# Variant notes: a nanobody against the MazG putative catalytic core domain

The target is the NTP pyrophosphohydrolase MazG putative catalytic core domain-containing protein.

Target sequence: MKDLIKKIHEQNVKAGWWTDLQTGESLQSTATEPAKRNVPEMLCLVHSEISEAMEGYRKNLMDDKLPHRPMLEVELADAVIRICDMAGGLGLDLEGAIHEKLAFNASRADHKIENRVLENGKKF

Starting nanobody, the first parent sequence: QVQLQESGGGLVQPGGSLRLSCAASGSILDFKLMGWYRQAPGKQRELVAAILRLGFAIYADSVKGRFTISRDNAKNTVYLQMNSLKPEDTAVYYCTAIDRYTMLKYWGQGTQVTVSS

This is the structural model for those sequences.
Amino acid sequence: MKDLIKKIHEQNVKAGWWTDLQTGESLQSTATEPAKRNVPEMLCLVHSEISEAMEGYRKNLMDDKLPHRPMLEVELADAVIRICDMAGGLGLDLEGAIHEKLAFNASRADHKIENRVLENGKKF
Amino acid sequence: QVQLQESGGGLVQPGGSLRLSCAASGSILDFKLMGWYRQAPGKQRELVAAILRLGFAIYADSVKGRFTISRDNAKNTVYLQMNSLKPEDTAVYYCTAIDRYTMLKYWGQGTQVTVSS
């Protein structure tokens, strides 16, 4: 996963998404400064891809640009691309956080099947 | 080129209400996101609320439960209903839109909201 995050972020940097187009300054985080992009807006754009995925699912649509793939699949991929790019530009250890959370979830009582059958378990 | 026109700002007492409008020169269904930012003197511009193309609304924690974003697709207008206004809500409010195809971001000229006795 770290290689995919790096590839995605480097492509977006090369495309100019992390450069101030007037000054040429980098918008990425550094060891001493936070990233200079609007993070709440970037999060809203991730939400937008999930919203598009829901439409694709409800209407059983194929993707306009990749017509051999379901729209659901492509919009989920777009959300992942935005999340990975954000992790790169903000200096987040996304893969490390995923591994730690999976380990935590595996031990939780509300994720075990026997506890979900007993009513008080977590449900989607 | 898309033009966004805000209206509805003004002076209001604490606890009062205002409704902001943002009329777009074209179809608002062409935007991936429309929203409202605000900027108080000496502060950074901050996202207040956003509405996605399919109608899902997102709010900053500071306004959740008090502000409601909505839209009228036939009028190509997005609204921000602001209830229970506080002095800290005083700012210039800007409408914004992001084109779903080009990802270009557009801004309105801003409308002043002042919450004071």
């Amino acid at each position: 996963m770290k290689d995919l995050i790096k590839k995605i972020h480097e492509q977006n940097v090369k495309a100019g998404w992390w450069t101030d187009l007037q000054t040429g300054e980098s918008l990425q985080s550094t060891a001493t400064e936070p990233a200079k992009r609007n993070v709440p807006e970037m999060l809203c754009l991730v939400h937008s891809e999930i919203s598009e995925a829901m439409e694709g699912y409800r209407k059983n649509l194929m993707d306009d640009k990749l017509p051999h793939r379901p729209m659901l699949e492509v919009e989920l991929a777009d959300a992942v691309i935005r999340i990975c790019d954000m992790a790169g530009g903000l200096g987040l250890d996304l893969e490390g956080a995923i591994h730690e959370k999976l380990a935590f979830n595996a031990s939780r009582a509300d994720h075990k099947i026997e506890n979900r059958v007993l009513e008080n378990g977590k449900k989607f | 080129q898309v033009q966004l026109q805000e209206s509805g700002g003004g002076l209001v007492q604490p606890g009062g209400s205002l409704r902001l409008s943002c009329a777009a020169s074209g179809s608002i269904l062409d935007f991936k996101l429309m929203g409202w930012y605000r900027q108080a003197p000496g502060k950074q511009r901050e996202l207040v609320a956003a509405i996605l193309r399919l109608g899902f609304a997102i709010y900053a924690d500071s306004v959740k439960g008090r502000f409601t974003i909505s839209r009228d697709n036939a009028k190509n207008t997005v609204y921000l209903q602001m209830n229970s206004l506080k002095p800290e809500d005083t700012a210039v409010y800007y409408c914004t839109a992001i084109d779903r195809y080009t990802m270009l971001k557009y801004w309105g000229q801003g409308t002043q909201v002042t919450v004071s006795s």

Every structure and every effect on binding described here is predicted in silico, not measured. Residues are numbered sequentially along each chain.

1. Tagged L52Y/I98K, the binder now is predicted to bind the target far less readily. L52 lies in CDR2 and I98 in CDR3. In the parent sequence, L52 rests against target H47 and S48, while I98 covers target E41 and L45. The model finds no dependable placement for the variant, so the new contacts of Y52 and K98 cannot be read. One plausible reason is that lysine puts a charge where isoleucine met the greasy side chain of L45, but the pair is tested together and neither substitution can be blamed alone. The parent sequence stays as it was.

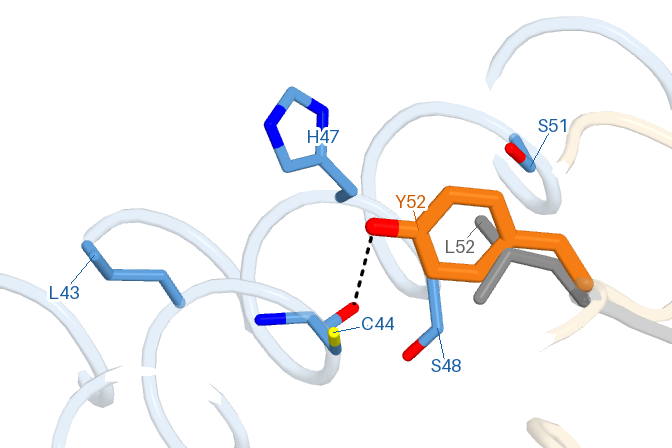
Close-up of L52Y, with the old side chain in gray, the new one in orange and target residues L43, C44, H47, S48 and S51 in blue. These views use one predicted model apiece and draw its polar contacts as dashes; the description keeps to bonds found in a majority of the models.

2. For the L52F variant, the interface with the target is predicted to be far worse. This is a single substitution in CDR2, at the residue that touches target H47 and S48 in the parent sequence. With F52 the model again fails to settle on a trustworthy arrangement. Phenylalanine is as greasy as leucine but larger and flat, so the likely difficulty is fit rather than polarity. L52 is retained.

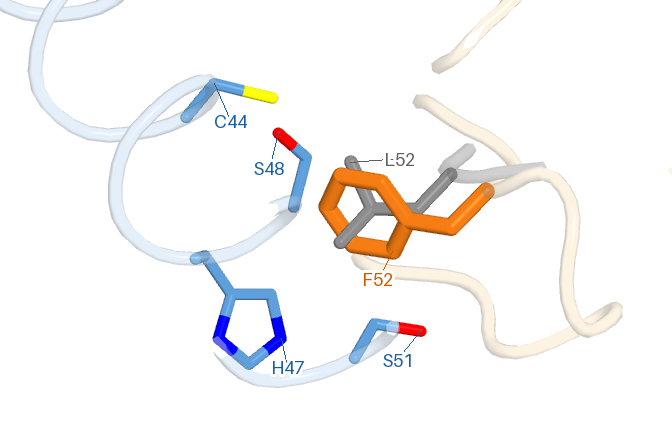
Close-up of L52F, with target residues C44, H47, S48 and S51.

3. Once R53Y is introduced, the interaction between this binder and the target is predicted to weaken. R53, in CDR2, forms salt bridges with target E52 and E55 in the parent sequence. Tyrosine carries no positive charge and cannot replace them, which probably accounts for the loss. The variant's own pose is too uncertain to show what Y53 does instead. R53 remains in the parent sequence.

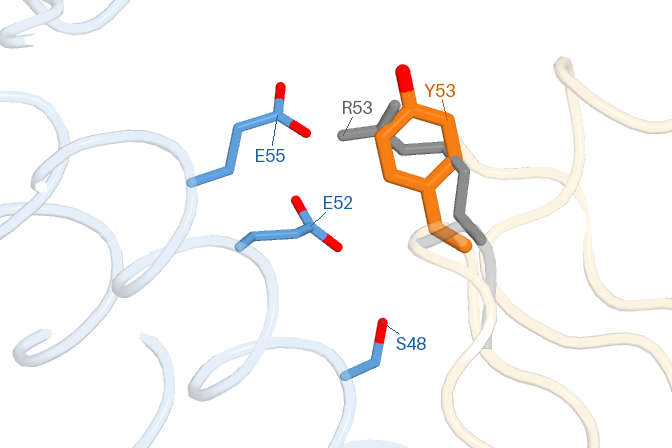
Close-up of R53Y, with target residues S48, E52 and E55.

4. Summary line: R53A and binding to the target. Predicted direction: downward. The same CDR2 arginine is now cut back to a methyl group, so the salt bridges to target E52 and E55 have nothing to form from. No reliable pose emerges for this variant either. Tyrosine and alanine differ greatly in size but both lack the charge, and both are predicted to be worse than arginine, which fits the idea that the charge matters here. The parent sequence is kept.

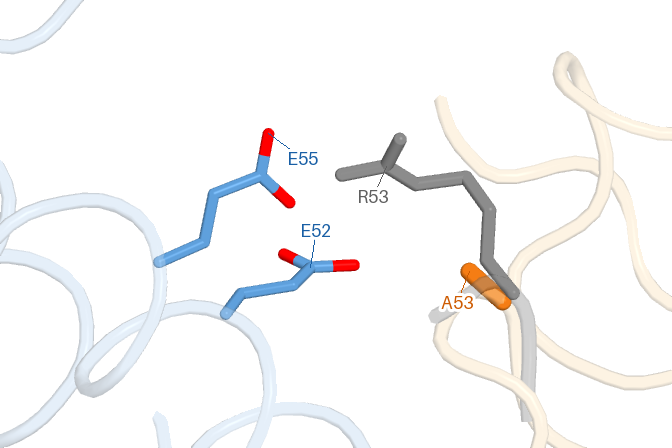
Close-up of R53A, with target residues E52 and E55.

5. The F56D/I98K form of the binder is predicted to grip the target far less tightly. F56, in CDR2, makes only marginal contact with target H47 in the parent sequence; I98, in CDR3, lies over target E41 and L45. The predicted complex is not well enough defined to give contacts for D56 or K98. Placing a charged lysine against L45 may be costly, as in the first variant, but here too I98K comes with a partner, so its share stays unproven. Neither substitution is carried forward.

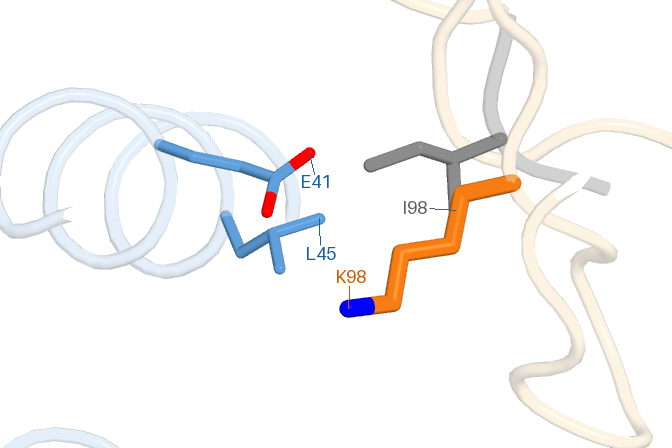
Close-up of I98K, with target residues E41 and L45.

6. Introduced into the parent sequence, F56W is predicted to produce no net change in binding to the target. The slight touch of F56 on target H47 gives way to contact between W56 and target S51 and M54. The larger aromatic ring therefore finds new neighbors without any predicted benefit, perhaps because it merely trades one weak contact for others. F56 stays in the parent sequence.

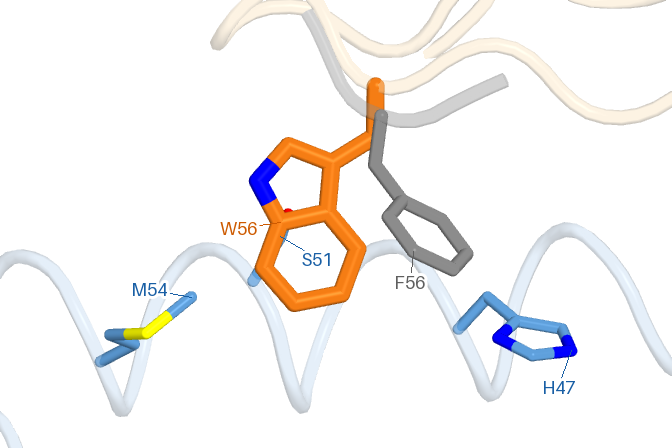
Close-up of F56W, with target residues H47, S51 and M54.

7. Tagged F56D/I58W, the binder now is predicted to bind the target more readily. Both positions are in CDR2. D56 forms hydrogen bonds with target H47 and S51 and also lies against H47, where F56 had little contact. At position 58, isoleucine touches target C44 and H47; tryptophan touches P40 and C44 instead. Nearby, K32 gains contact with E49, L47 with E41 and L52 with C44. A polar, acidic side chain plausibly suits H47 and S51, and a broad aromatic one suits P40, though the two effects are not separated. Both substitutions enter the parent sequence.

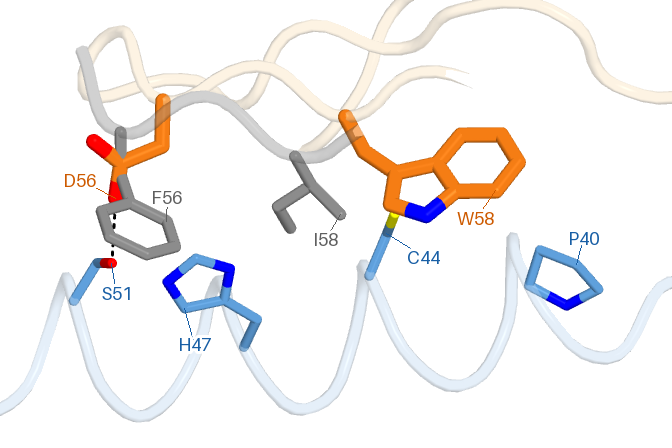
Close-up of I58W and F56D, with target residues P40, C44, H47 and S51.

8. For the L52I/M103G variant, the interface with the target is predicted to be better. I52, in CDR2, keeps the contacts of L52 with target H47 and S48 but gives up C44. In CDR3, M103 reaches target W17, L45 and R82, whereas G103 leaves only a trace of contact with W17. L47 in the framework gains contact with target N38. The contact list, shorter at both changed positions, does not explain the gain; relief of crowding by the missing methionine side chain is one possibility. Both substitutions are carried forward together.

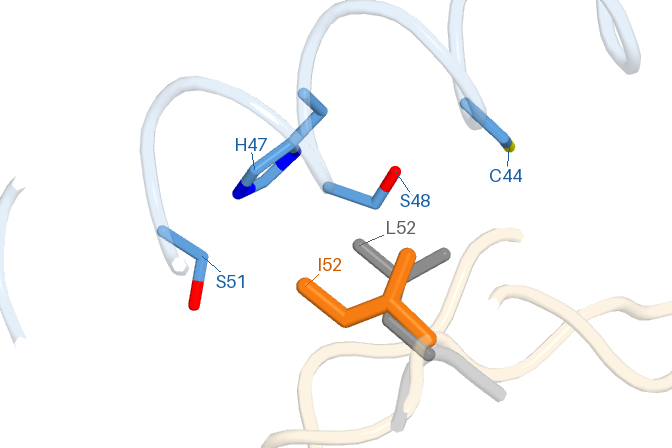
Close-up of L52I, with target residues C44, H47, S48 and S51.

9. Once K32L is introduced, the interaction between this binder and the target is predicted to strengthen. K32, in CDR1, touches target L45, S48 and E49 and forms a salt bridge with E49. L32 gives up that salt bridge but keeps all three neighbors, adds E52, and makes a hydrogen bond to S48 through its backbone. In the starting nanobody this lysine also sits near target R82, a like charge, so an uncharged, greasy side chain may be the more comfortable neighbor for this patch. L32 joins the parent sequence.

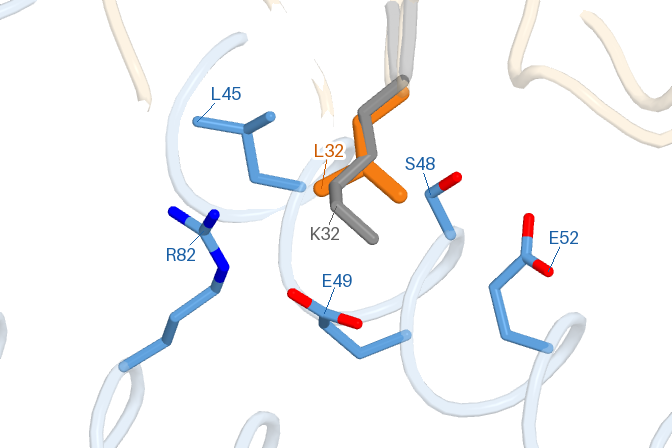
Close-up of K32L, with target residues L45, S48, E49, E52 and R82.

10. Summary line: L54F and binding to the target. Predicted direction: downward. L54 is a CDR2 residue lying against target S51, E52 and E55. F54 touches exactly the same three residues, so the contacts themselves do not account for the loss. Phenylalanine is bulkier than leucine, and a slightly strained fit is a reasonable but unconfirmed guess. L54 is kept.

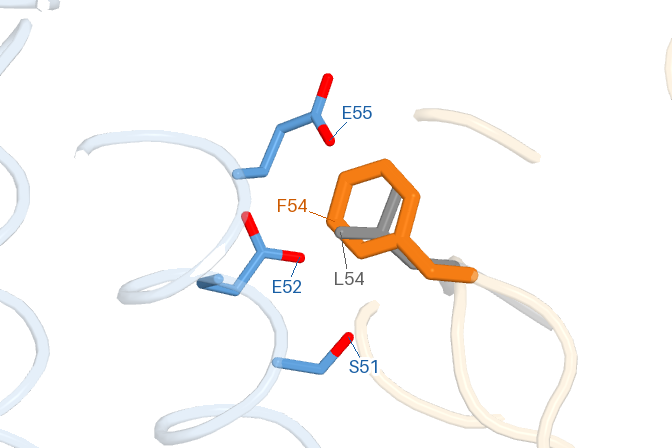
Close-up of L54F, with target residues S51, E52 and E55.

11. The L54I/W58G form of the binder is predicted to grip the target far less tightly. In the parent sequence, L54 lies against target S51, E52 and E55, and W58 covers P40 and C44; both are in CDR2. The variant has no well-supported pose, so its contacts are unknown. Glycine has no side chain with which to cover P40 and C44, which probably contributes, but L54I changes the shape of a second contact residue at the same time. The parent sequence retains L54 and W58.

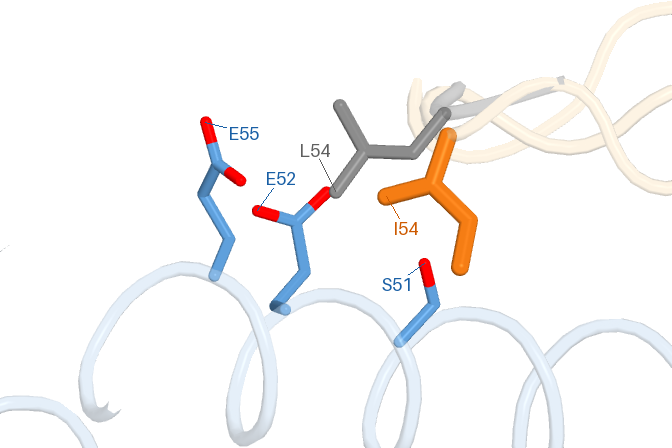
Close-up of L54I, the variant laid onto the earlier design's pose, with target residues S51, E52 and E55.

12. Introduced into the parent sequence, G103L is predicted to produce a loss in binding to the target. G103, in CDR3, has almost no contact with target W17; L103 rests firmly against it. More contact thus comes with weaker predicted binding. Since this substitution is tested alone, it suggests that a bulky greasy side chain is unwelcome at position 103, perhaps because the space is tight. G103 stays.

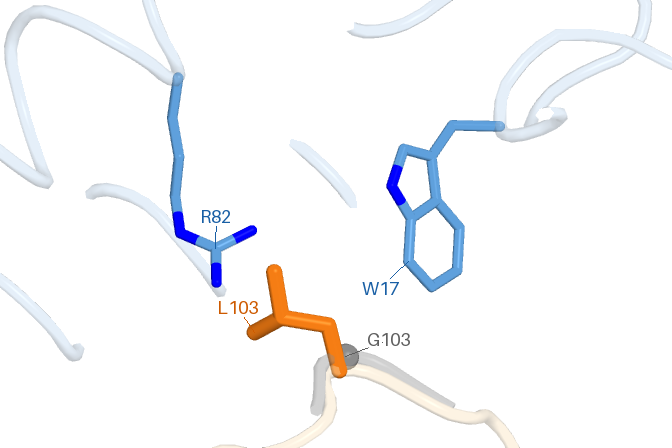
Close-up of G103L, with target residues W17 and R82.

13. Tagged D56N/K105R, the binder now is predicted to bind the target less readily. D56, in CDR2, hydrogen-bonds to target H47 and lies against it; N56 keeps no steady contact with the target. In CDR3, K105 both touches E41 and forms a salt bridge with it, while R105 retains the salt bridge alone. Elsewhere Y37 gains contact with E41 and I52 with C44, but L47 loses P40 and I98 loses E41. Asparagine lacks aspartate's negative charge, which may matter beside H47, though K105R could share the responsibility. Neither substitution is adopted.

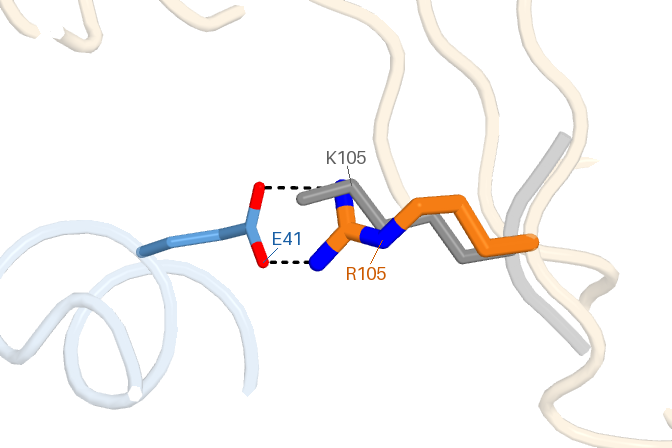
Close-up of K105R, with target residue E41.

14. For the I52Y variant, the interface with the target is predicted to be far worse. I52 touches target H47 and S48 from CDR2. Y52 touches C44 and H47 and adds a hydrogen bond to H47, yet D56 loses both its hydrogen bond and its contact with that same histidine. L54 also loses E52, while Y37 gains E41. The large tyrosine probably displaces D56 from H47, so the new hydrogen bond comes at a price. I52 is retained.

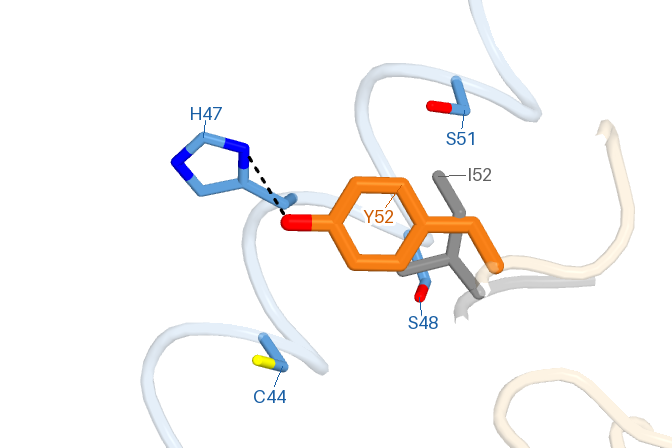
Close-up of I52Y, with target residues C44, H47, S48 and S51.

15. Once L32Y/R53K is introduced, the interaction between this binder and the target is predicted to weaken greatly. In CDR1, Y32 keeps target L45 and E49 and gains a hydrogen bond to E49, but loses S48, including the backbone hydrogen bond, and E52. In CDR2, K53 preserves the salt bridge of R53 with E52. Around them, L54 loses E52 and E55, Y101 loses K65, and R100 gains a salt bridge with E75. The bulkier, more polar tyrosine may fit poorly where leucine sat, but the pair leaves the cause unresolved. The parent sequence is unchanged.

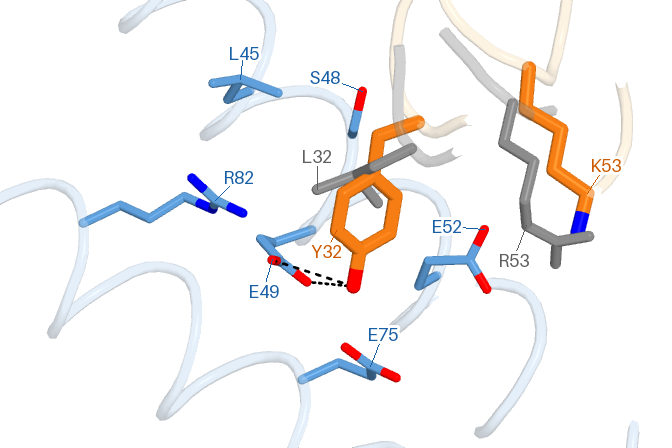
Close-up of L32Y and R53K, with target residues L45, S48, E49, E52, E75 and R82.

16. Summary line: L32W and binding to the target. Predicted direction: steeply downward. L32 touches target L45, S48, E49 and E52 and hydrogen-bonds to S48 through its backbone; W32 touches only E52. The salt bridge between binder R100 and target E52 disappears as well. Tryptophan is uncharged, like leucine, so removing the lysine's charge is not enough by itself: the size of the replacement appears to matter too. L32 stays.

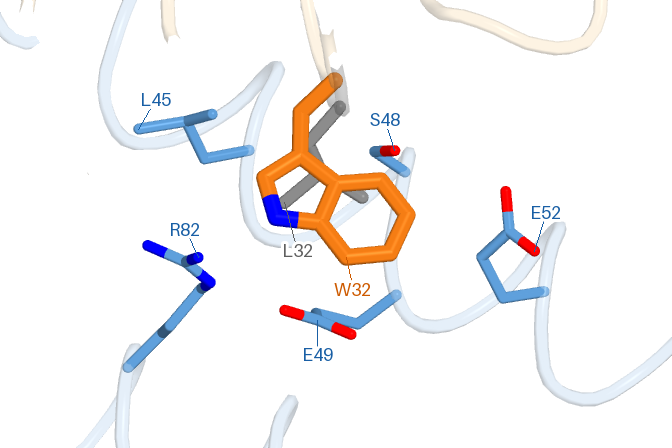
Close-up of L32W, with target residues L45, S48, E49, E52 and R82.

17. The L54F/D56F form of the binder is predicted to grip the target less tightly. Both substitutions are in CDR2. F54 touches the same target residues as L54, namely S51, E52 and E55. F56 still lies against target H47 but cannot reproduce the hydrogen bond of D56, and I52 loses its contact with H47. The missing polar interaction may contribute, alongside the poorer result already predicted for L54F alone. L54 and D56 remain in the parent sequence.

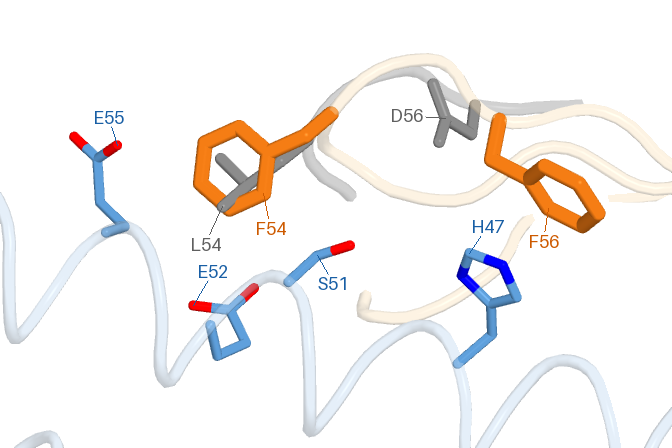
Close-up of L54F and D56F, with target residues H47, S51, E52 and E55.

18. Introduced into the parent sequence, I52V/R53Y is predicted to produce a loss in binding to the target. V52 keeps the contacts of I52 with target H47 and S48. Y53 gives up the salt bridge of R53 with E52, but touches E52 and E55, hydrogen-bonds to E55 and makes a backbone hydrogen bond to S48. L54 exchanges E52 for M54. The lost charge pairing is the likeliest reason, although the slightly smaller valine is not excluded. Neither substitution is kept.

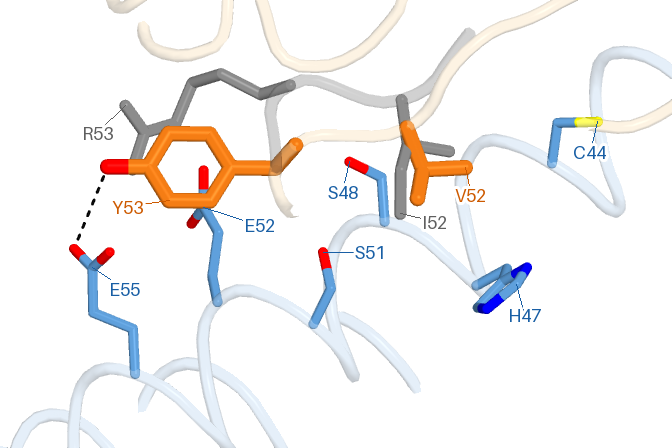
Close-up of I52V and R53Y, with target residues C44, H47, S48, S51, E52 and E55.

The best design overall is the parent sequence reached with K32L. It carries K32L, L52I, F56D, I58W and M103G, and is predicted to bind far better than the starting nanobody.

Final sequence: QVQLQESGGGLVQPGGSLRLSCAASGSILDFLLMGWYRQAPGKQRELVAAIIRLGDAWYADSVKGRFTISRDNAKNTVYLQMNSLKPEDTAVYYCTAIDRYTGLKYWGQGTQVTVSS

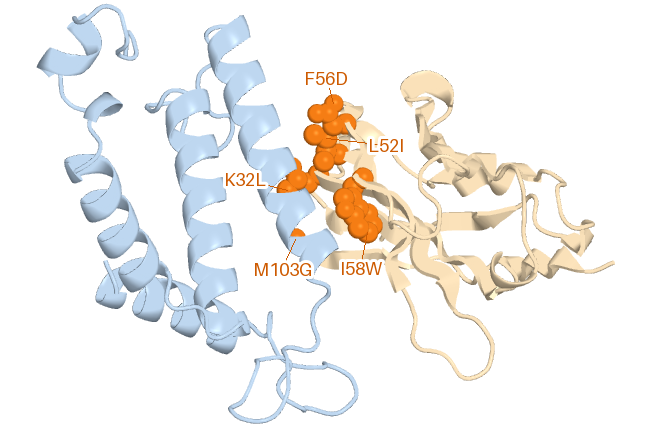
The whole final complex, with the target in pale blue, the binder in pale orange and the side chains that differ from the start shown as orange spheres.

**What this target wants from a binder**

The predictions favor a binder that covers a helical surface where greasy patches sit among acidic residues. At position 32, a compact greasy side chain is favored: leucine improves on lysine, tryptophan is much worse, and tyrosine fails in a paired test. Position 52 favors a branched aliphatic residue beside target H47 and S48; phenylalanine and tyrosine each fail badly alone. Whether isoleucine beats leucine there is not isolated.

Position 53 needs a positive charge facing target E52. Alanine and tyrosine both lose ground, while lysine keeps the salt bridge but is tested only in a failing pair. Position 54 favors leucine over phenylalanine against S51, E52 and E55. Aspartate at 56, facing H47, and tryptophan at 58, covering P40 and C44, arrive together in a better design, so their separate worth is open. At 103, glycine is favored over leucine, a reminder that added contact is not always added affinity in the predictions.

Other positions are supported mainly by their modelled contacts. L33 and I98 offer greasy surface to C44 and L45, Y37 hydrogen-bonds to E41, and L47 covers P40. K105 pairs with E41 and R100 with E52. What to avoid, on this evidence, is large aromatic side chains at 32 and 52, loss of the charge at 53, and bulk at 103. A lysine at 98 is also suspect, since both pairs containing it fare far worse.